Designing a minibinder against Arabidopsis FKBP53

The chemical problem at this site is that one binder has to satisfy two kinds of surface: a pocket lined with aromatic and aliphatic side chains, and an exposed sheet where isoleucines lie among charged residues. The target was the peptidyl-prolyl cis-trans isomerase FKBP53 of Arabidopsis thaliana, and the binder was an 87-residue miniprotein. Every structure and every effect on binding described here came from computation, with no experiment behind it.

Target sequence: SQVRTYPNGLIVEELSMGKPNGKRADPGKTVSVRYIGKLQKNGKIFDSNIGKSPFKFRLGIGSVIKGWDVGVNGMRVGDKRKLTIPPSMGYGVKGAGGQIPPNSWLTFDVELINVQLEHHHHHH

Starting binder: MMTEEEKALRERAKDLIEEFIERIFESGEELDDEEIREELIAVLREAGIPEEKFEKYVEMFKRINAGQSETGENPDPDFRFPRPPDQ

Co-folded model of the target and the binder:
């Protein structure tokens, strides 16, 4: 599997590939994902949406932590990735939600379920 | 108060729940809430978890799946992963 490492410590690993011509997650598009979030230090799950509707967000606009905006970019529907997210691209020195300690590294397993194409109006 | 046996059972159940979550993720199977409950209970039963604990551990699954602590404690009830921290 391919592994991409970024200067700040973000690691993006391809776990499995969907169809090669599937819709692509690009900045500005609304995407839907399944995910499992874990603390890297102990592998404990702190969140997942397994058994629920896919989580929908607009990519690249900061509606999610930076590690997601970078790590989900370029996925195609059906792709699964593992994101290893440094605190600076996660929840930083404060942590979050009572379950993320300060300065925590996170891992997320993410599957891209769908991409909504932007609505394009041709000149009427 | 929890006995040592109850603490060990809780940790075992938590491991089973996490393995269950990972299995559903890997399979890509779409299940509704009722199907999830039924399959989780089947896992707990097969593993020998006492039936009187099933509801407790189904609730543990729901809290994990909602981004809450396994006891339901959450300092900010409106916070949802993976949203960025408050600015």
């Amino acid at each position: 599997s391919q592994v991409r490492t970024y200067p700040n410590g973000l690691i993006v690993e391809e776990l499995s590939m969907g169809k090669p011509n599937g819709k692509r997650a690009d900045p500005g598009k609304t995407v839907s994902v399944r995910y499992i979030g874990k603390l890297q230090k102990n592998g404990k799950i702190f969140d997942s949406n397994i058994g629920k509707s896919p989580f929908k967000f607009r990519l690249g606009i900061g509606s999610v932590i930076k590690g997601w905006d970078v790590g989900v970019n370029g996925m195609r529907v059906g792709d699964k990735r593992k994101l290893t997210i440094p605190p600076s691209m996660g929840y930083g020195v404060k942590g979050a939600g009572g379950q993320i300690p300060p300065n925590s590294w996170l891992t997320f397993d993410v599957e891209l379920i769908n991409v909504q194409l932007e609505h394009h109006h041709h000149h009427h | 108060m929890m006995t040592e046996e109850e603490k060990a059972l809780r940790e075992r159940a938590k491991d089973l729940i996490e393995e269950f979550i990972e299995r559903i993720f890997e399979s890509g199977e779409e299940l509704d809430d009722e199907e999830i409950r039924e399959e989780l209970i089947a896992v707990l039963r097969e593993a020998g978890i006492p039936e009187e604990k099933f509801e407790k551990y189904v609730e543990m699954f729901k809290r994990i799946n909602a981004g809450q602590s396994e006891t339901g404690e959450n300092p900010d009830p409106d916070f949802r992963f993976p949203r960025p921290p408050d600015q």

In the starting model, the binder's first helix lay across the sheet, its third helix met the loop around target I50, and its proline-rich tail reached into the pocket by target W68 and Y91. Each candidate was built on the reference, meaning the best design up to that point, and compared with it. All substitutions were in the binder.

Candidate 1. F25L and P84N were made together. F25, in the first helix, rested on target R34, I36, I50, K80 and D109 through E111, while P84, in the tail, lay against target S63 and V64. The predicted verdict was a severely impaired binder. The model could not place it reliably, so there were no new contacts to read. Losing either the broad aromatic face or the rigid proline ring could have been responsible, and the pair could not separate them.

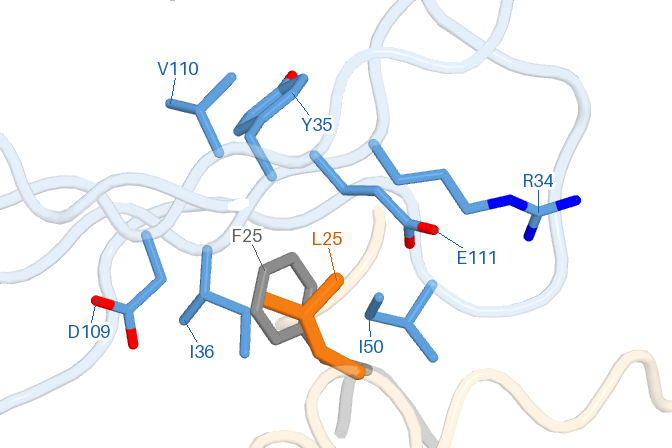
F25L beside target R34, Y35, I36, I50 and D109 through E111, with the old side chain in gray, the new one in orange and target residues in blue. Each close-up shows one of several predicted models, with close polar atoms joined by dashes; the text follows the consensus of the predictions, so the two can differ.

Candidate 2. E30D shortened an acidic loop residue that formed a salt bridge with target R34. For this variant, the predicted affinity held steady. Aspartate kept the bridge, which suggested that the loop could present its carboxylate on either length of side chain. The reference retained E30.

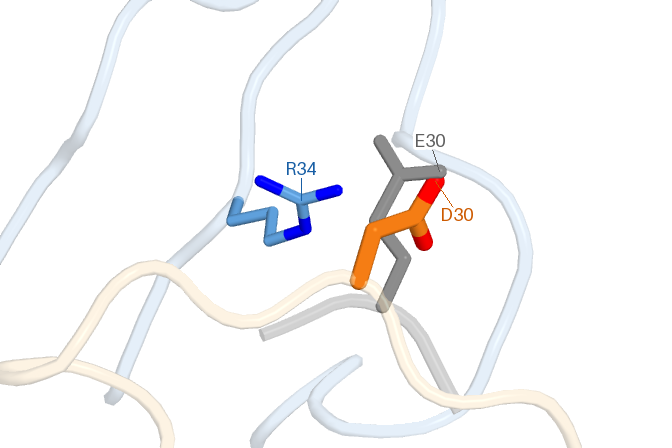
E30D shown with target R34.

Candidate 3. I21Q put an amide in the first helix, where isoleucine had nestled among target I36, I45 and I50. With I21Q, the modelled association seemed to deteriorate. Glutamine still touched target I45 and made a hydrogen bond to target S48, but no longer met the other isoleucines. A polar contact was apparently poor compensation for filling this hydrophobic patch.

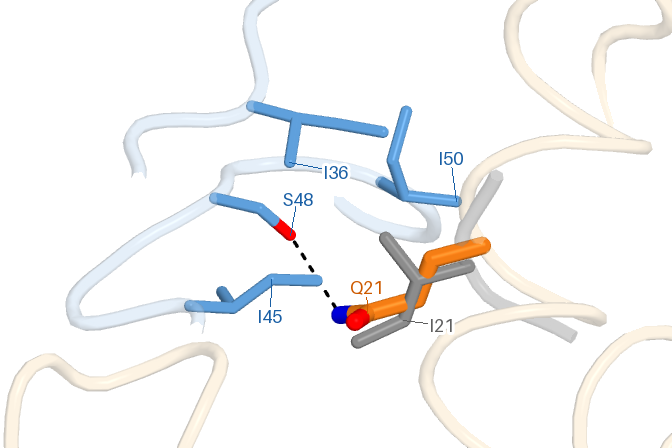
I21Q among target I36, I45, S48 and I50.

Candidate 4. K14R changed a first-helix lysine that sat close to the like charge of target K44. The predicted outcome, relative to the reference, was a gain. Arginine still faced that positive charge, but it also packed against K44 and hydrogen bonded to the backbone of target I45. Its longer reach and flat, donor-rich guanidinium group probably made a useful contact out of an awkward neighbor. This variant became the reference.

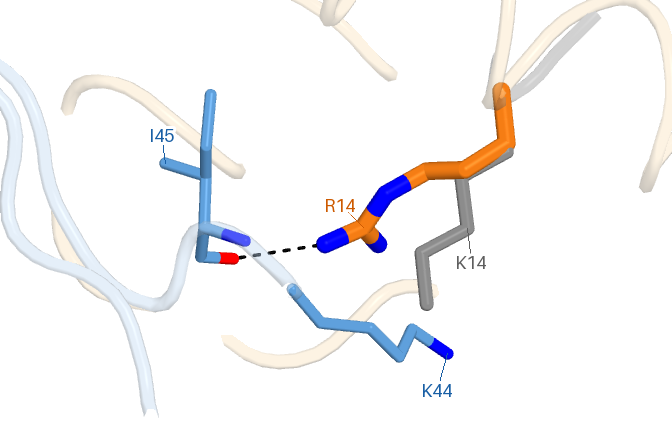
K14R next to target K44 and I45.

Candidate 5. F25Y added a hydroxyl to the ring lying on the sheet around target R34, I36 and E111. Of the two, reference and variant, neither was predicted to bind better. Tyrosine hydrogen bonded to the backbone of target V110 and E111 and picked up target Y35, but gave up target I50 and K80. Nearby, binder E26 formed a salt bridge with target K80, while binder E22 came close to the like charge of target D109. These changes may have cancelled out, and F25 stayed.

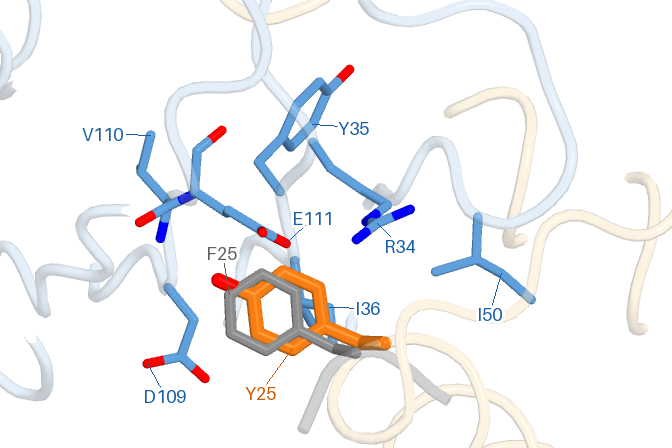
F25Y with target R34, Y35, I36, I50 and D109 through E111.

Candidate 6. F54Y added a hydroxyl in the third helix, at a position with no consistent contact with the target. The computed verdict was an equivalent binder. Tyrosine also stayed off the interface, which probably explained the indifference, although the charge contacts around target K44 shifted. The substitution was not kept.

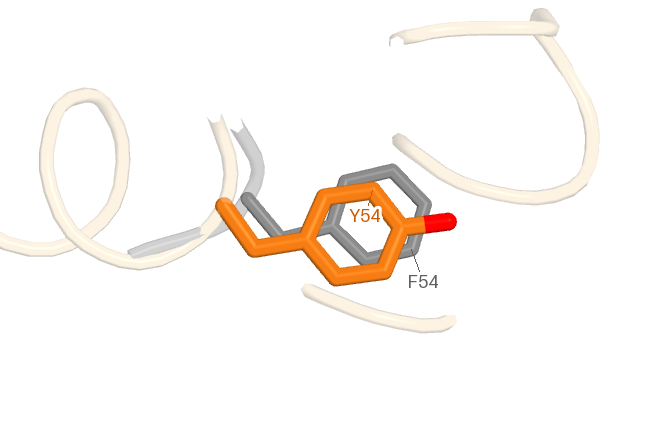
F54Y, with no target residue near enough to be drawn.

Candidate 7. F25E replaced the ring that covered target I36 and its neighbors with a carboxylate. For this variant, the predicted affinity declined steeply, and no dependable bound arrangement emerged. Glutamate would have left hydrophobic surface uncovered and brought negative charge near target D109 and E111. Since tyrosine had been tolerated, the likely requirement was a large aromatic face.

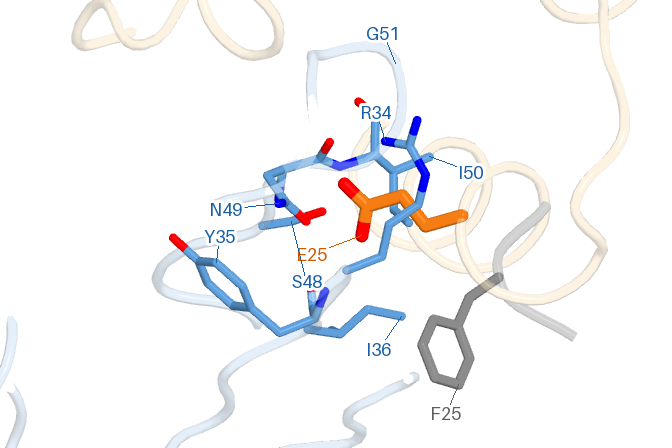
F25E laid onto the earlier design's pose, with target R34, Y35, I36 and S48 through G51.

Candidate 8. I36M and P82L came as a pair. Binder I36, in the second helix, touched target G51. P82 sat in the pocket against target F55, V64 and W68, with its backbone hydrogen bonded to target I65 and Y91. With these substitutions, the modelled association seemed to weaken. Methionine only grazed G51. Leucine kept the hydrogen bonds and reached target Y35 and F108, but lost V64, and binder F79 and F81 stopped packing against target Y91. A pocket built for proline may have fitted leucine only by disturbing the tail, though neither substitution was tested alone.

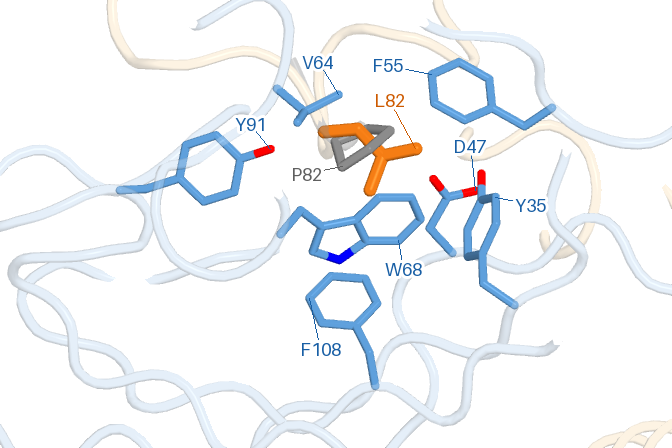
P82L with target Y35, D47, F55, V64, W68, Y91 and F108.

Candidate 9. E22I and L31E removed one acid and introduced another. E22, in the first helix, formed a salt bridge with target K38, while L31, in the following loop, just brushed target G51. The predicted outcome against the reference was a heavy loss, with no trustworthy model of the complex. Breaking the bridge was one plausible cause, and putting a charge where leucine may have supported the binder's own fold was another.

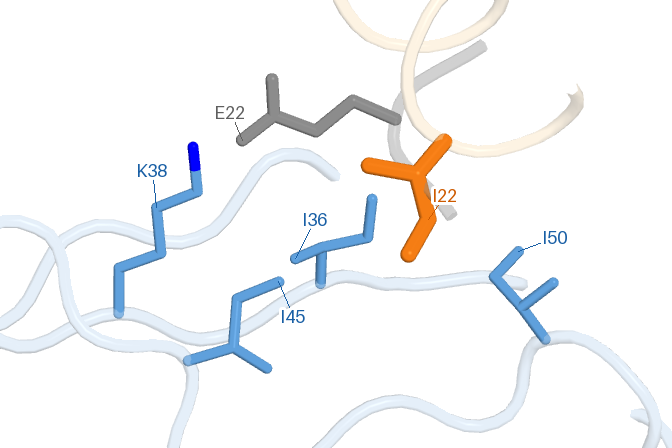
E22I near target I36, K38, I45 and I50.

Candidate 10. E18D shortened a first-helix glutamate that lay against target I45 and hydrogen bonded to its backbone. Of the two, reference and variant, the better predicted binder was the variant. Aspartate kept the packing but lacked the hydrogen bond, and binder F25 traded contact with target K80 for target Y35. The contacts did not really explain the gain. The new reference carried both K14R and E18D.

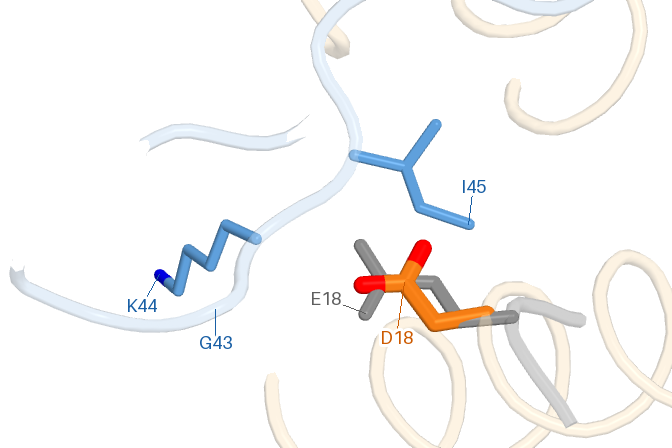
E18D beside target G43, K44 and I45.

Candidate 11. A66F and R83V were combined. A66, in the third helix, made only glancing contact with target D47, S48 and K52, and R83, in the tail, hydrogen bonded through its backbone to target Y91. The predicted verdict was an impaired binder. Phenylalanine found no substantial packing, and valine kept the backbone bond. Farther off, binder R14 stopped packing on target K44, and binder F25 lost target R34 and Y35 while regaining K80. The binder may have been seated differently, but neither substitution could be singled out.

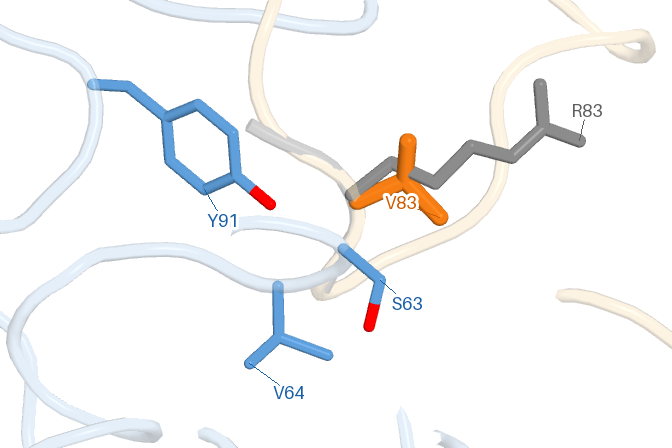
R83V with target S63, V64 and Y91.

Candidate 12. D18N exchanged the carboxylate resting against target I45 for an amide of nearly the same shape. For this variant, the computed affinity declined. Asparagine touched I45 just as aspartate had, which pointed to charge as the difference. An acid here may have eased the crowding of positive charge between binder R14 and target K44, although no salt bridge from D18 to the target appeared. D18 stayed.

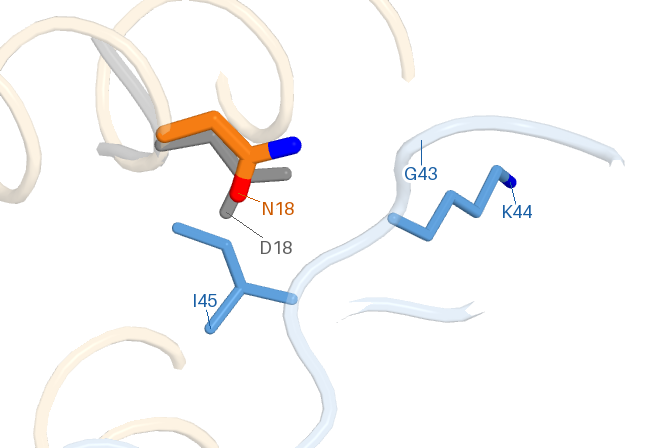
D18N beside target G43, K44 and I45.

Candidate 13. N65H altered a third-helix residue that hydrogen bonded to target S48, to the backbone of target I50 and, through its own backbone, to target K52. With N65H, the predicted association seemed to deteriorate sharply. Histidine kept the K52 bond but merely leaned on S48 and lost I50. Binder I64 also lost target I45, and binder G67 lost its bond to target D47. The bulkier ring probably could not reproduce the amide's geometry and displaced its neighbors.

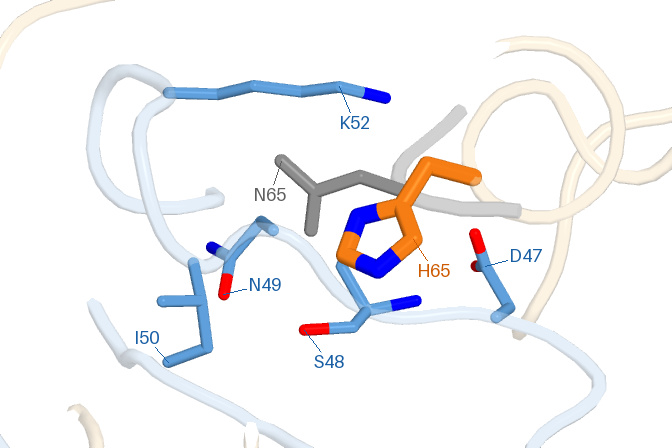
N65H against target D47, S48, N49, I50 and K52.

Candidate 14. I24L moved the branch point of a first-helix side chain that touched target I50. The modelled outcome, compared with the reference, was a loss. Leucine still reached I50, but the adjacent binder F25 came away from target R34 and Y35 and met K80. Isoleucine may have helped position that ring, though this was thin evidence for a cause.

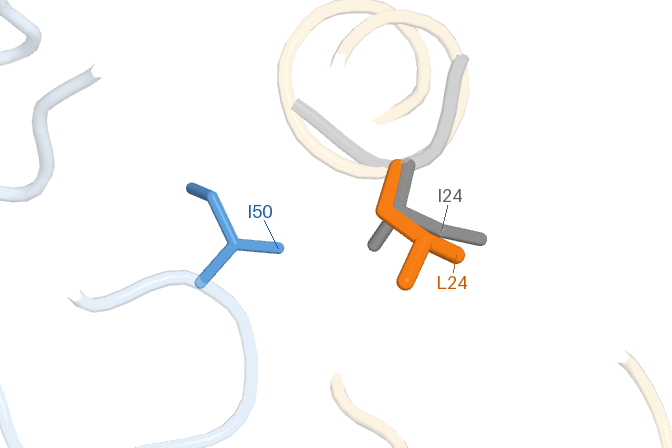
I24L shown with target I50.

Candidate 15. I21L made the same isomer swap at the residue set among target I36, I45 and I50. Of the two, the reference was predicted to be the better binder. Leucine held on to I45 and I50 but missed target I36, as glutamine had. Hydrophobicity alone thus seemed insufficient, and isoleucine's shape probably allowed it to span the whole patch.

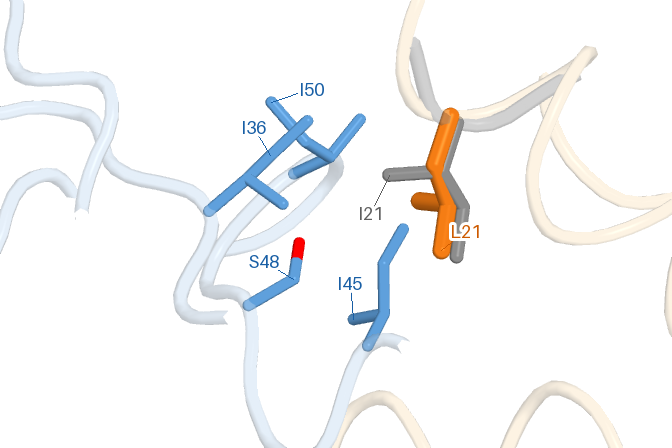
I21L among target I36, I45, S48 and I50.

Candidate 16. F25Y was paired with P85R. F25 now lay on target R34 through I36 and D109 through E111, while P85, near the end of the tail, touched target Y91. The predicted verdict was an improved binder. Tyrosine again hydrogen bonded to the backbone of target V110 and E111. Arginine kept Y91, extended along target K94 and A96, and hydrogen bonded to the backbone of target G95. Binder D18 also gained a bond to the backbone of target I45. Because F25Y alone had been neutral, the arginine's added reach was a tempting explanation, but that comparison predated E18D and P85R was never tested alone. Both substitutions were kept.

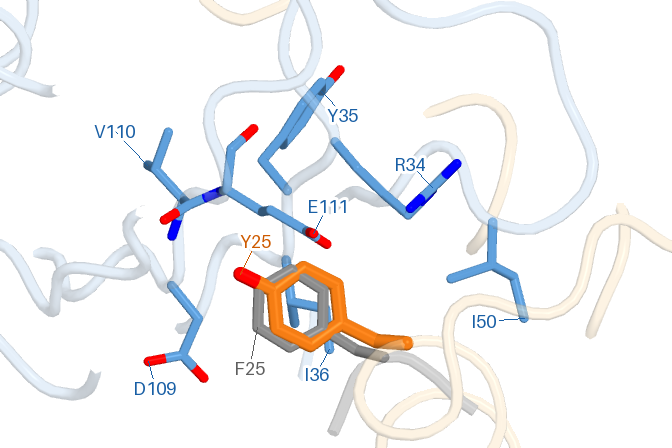
F25Y with target R34, Y35, I36, I50 and D109 through E111.

The best design overall was that last candidate, carrying K14R, E18D, F25Y and P85R. It was predicted to bind far better than the starting design, and its interface was modelled with confidence.

Final binder: MMTEEEKALRERARDLIDEFIERIYESGEELDDEEIREELIAVLREAGIPEEKFEKYVEMFKRINAGQSETGENPDPDFRFPRPRDQ

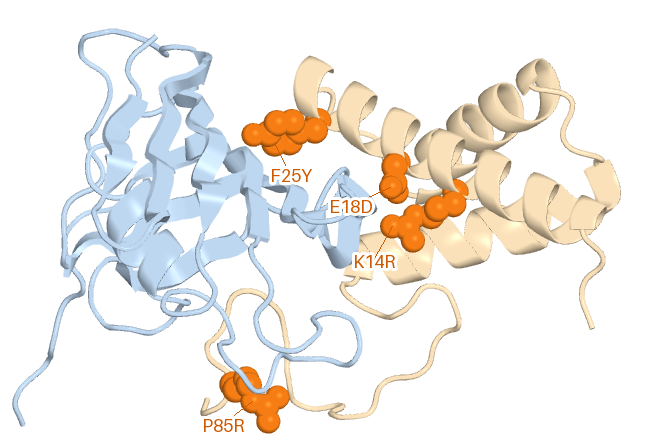
The whole final complex, with the target in pale blue, the binder in pale orange and the side chains that differ from the start as orange spheres.

On the sheet side, the predictions favored an aromatic ring at binder position 25 and isoleucine at 21 and 24, covering target I36, I45 and I50. Near target K44 and I45, they preferred arginine at binder 14 and a short acid at 18, while either acid served at binder 30 opposite target R34. They also favored the compact amide of binder N65 against the loop around target S48.

In the tail, the best model kept binder F79 and F81 against target Y91, P82 in the pocket and P84 on its rim, and added R85 along the neighboring loop. The evidence for binder P82, P84 and R85, and for the E22 bridge to target K38, came only from paired substitutions and was less certain. The predictions argued most strongly against an acid at binder 25 and histidine at 65. They also disfavored glutamine at 21, a neutral amide at 18, and treating leucine as interchangeable with isoleucine at 21 or 24.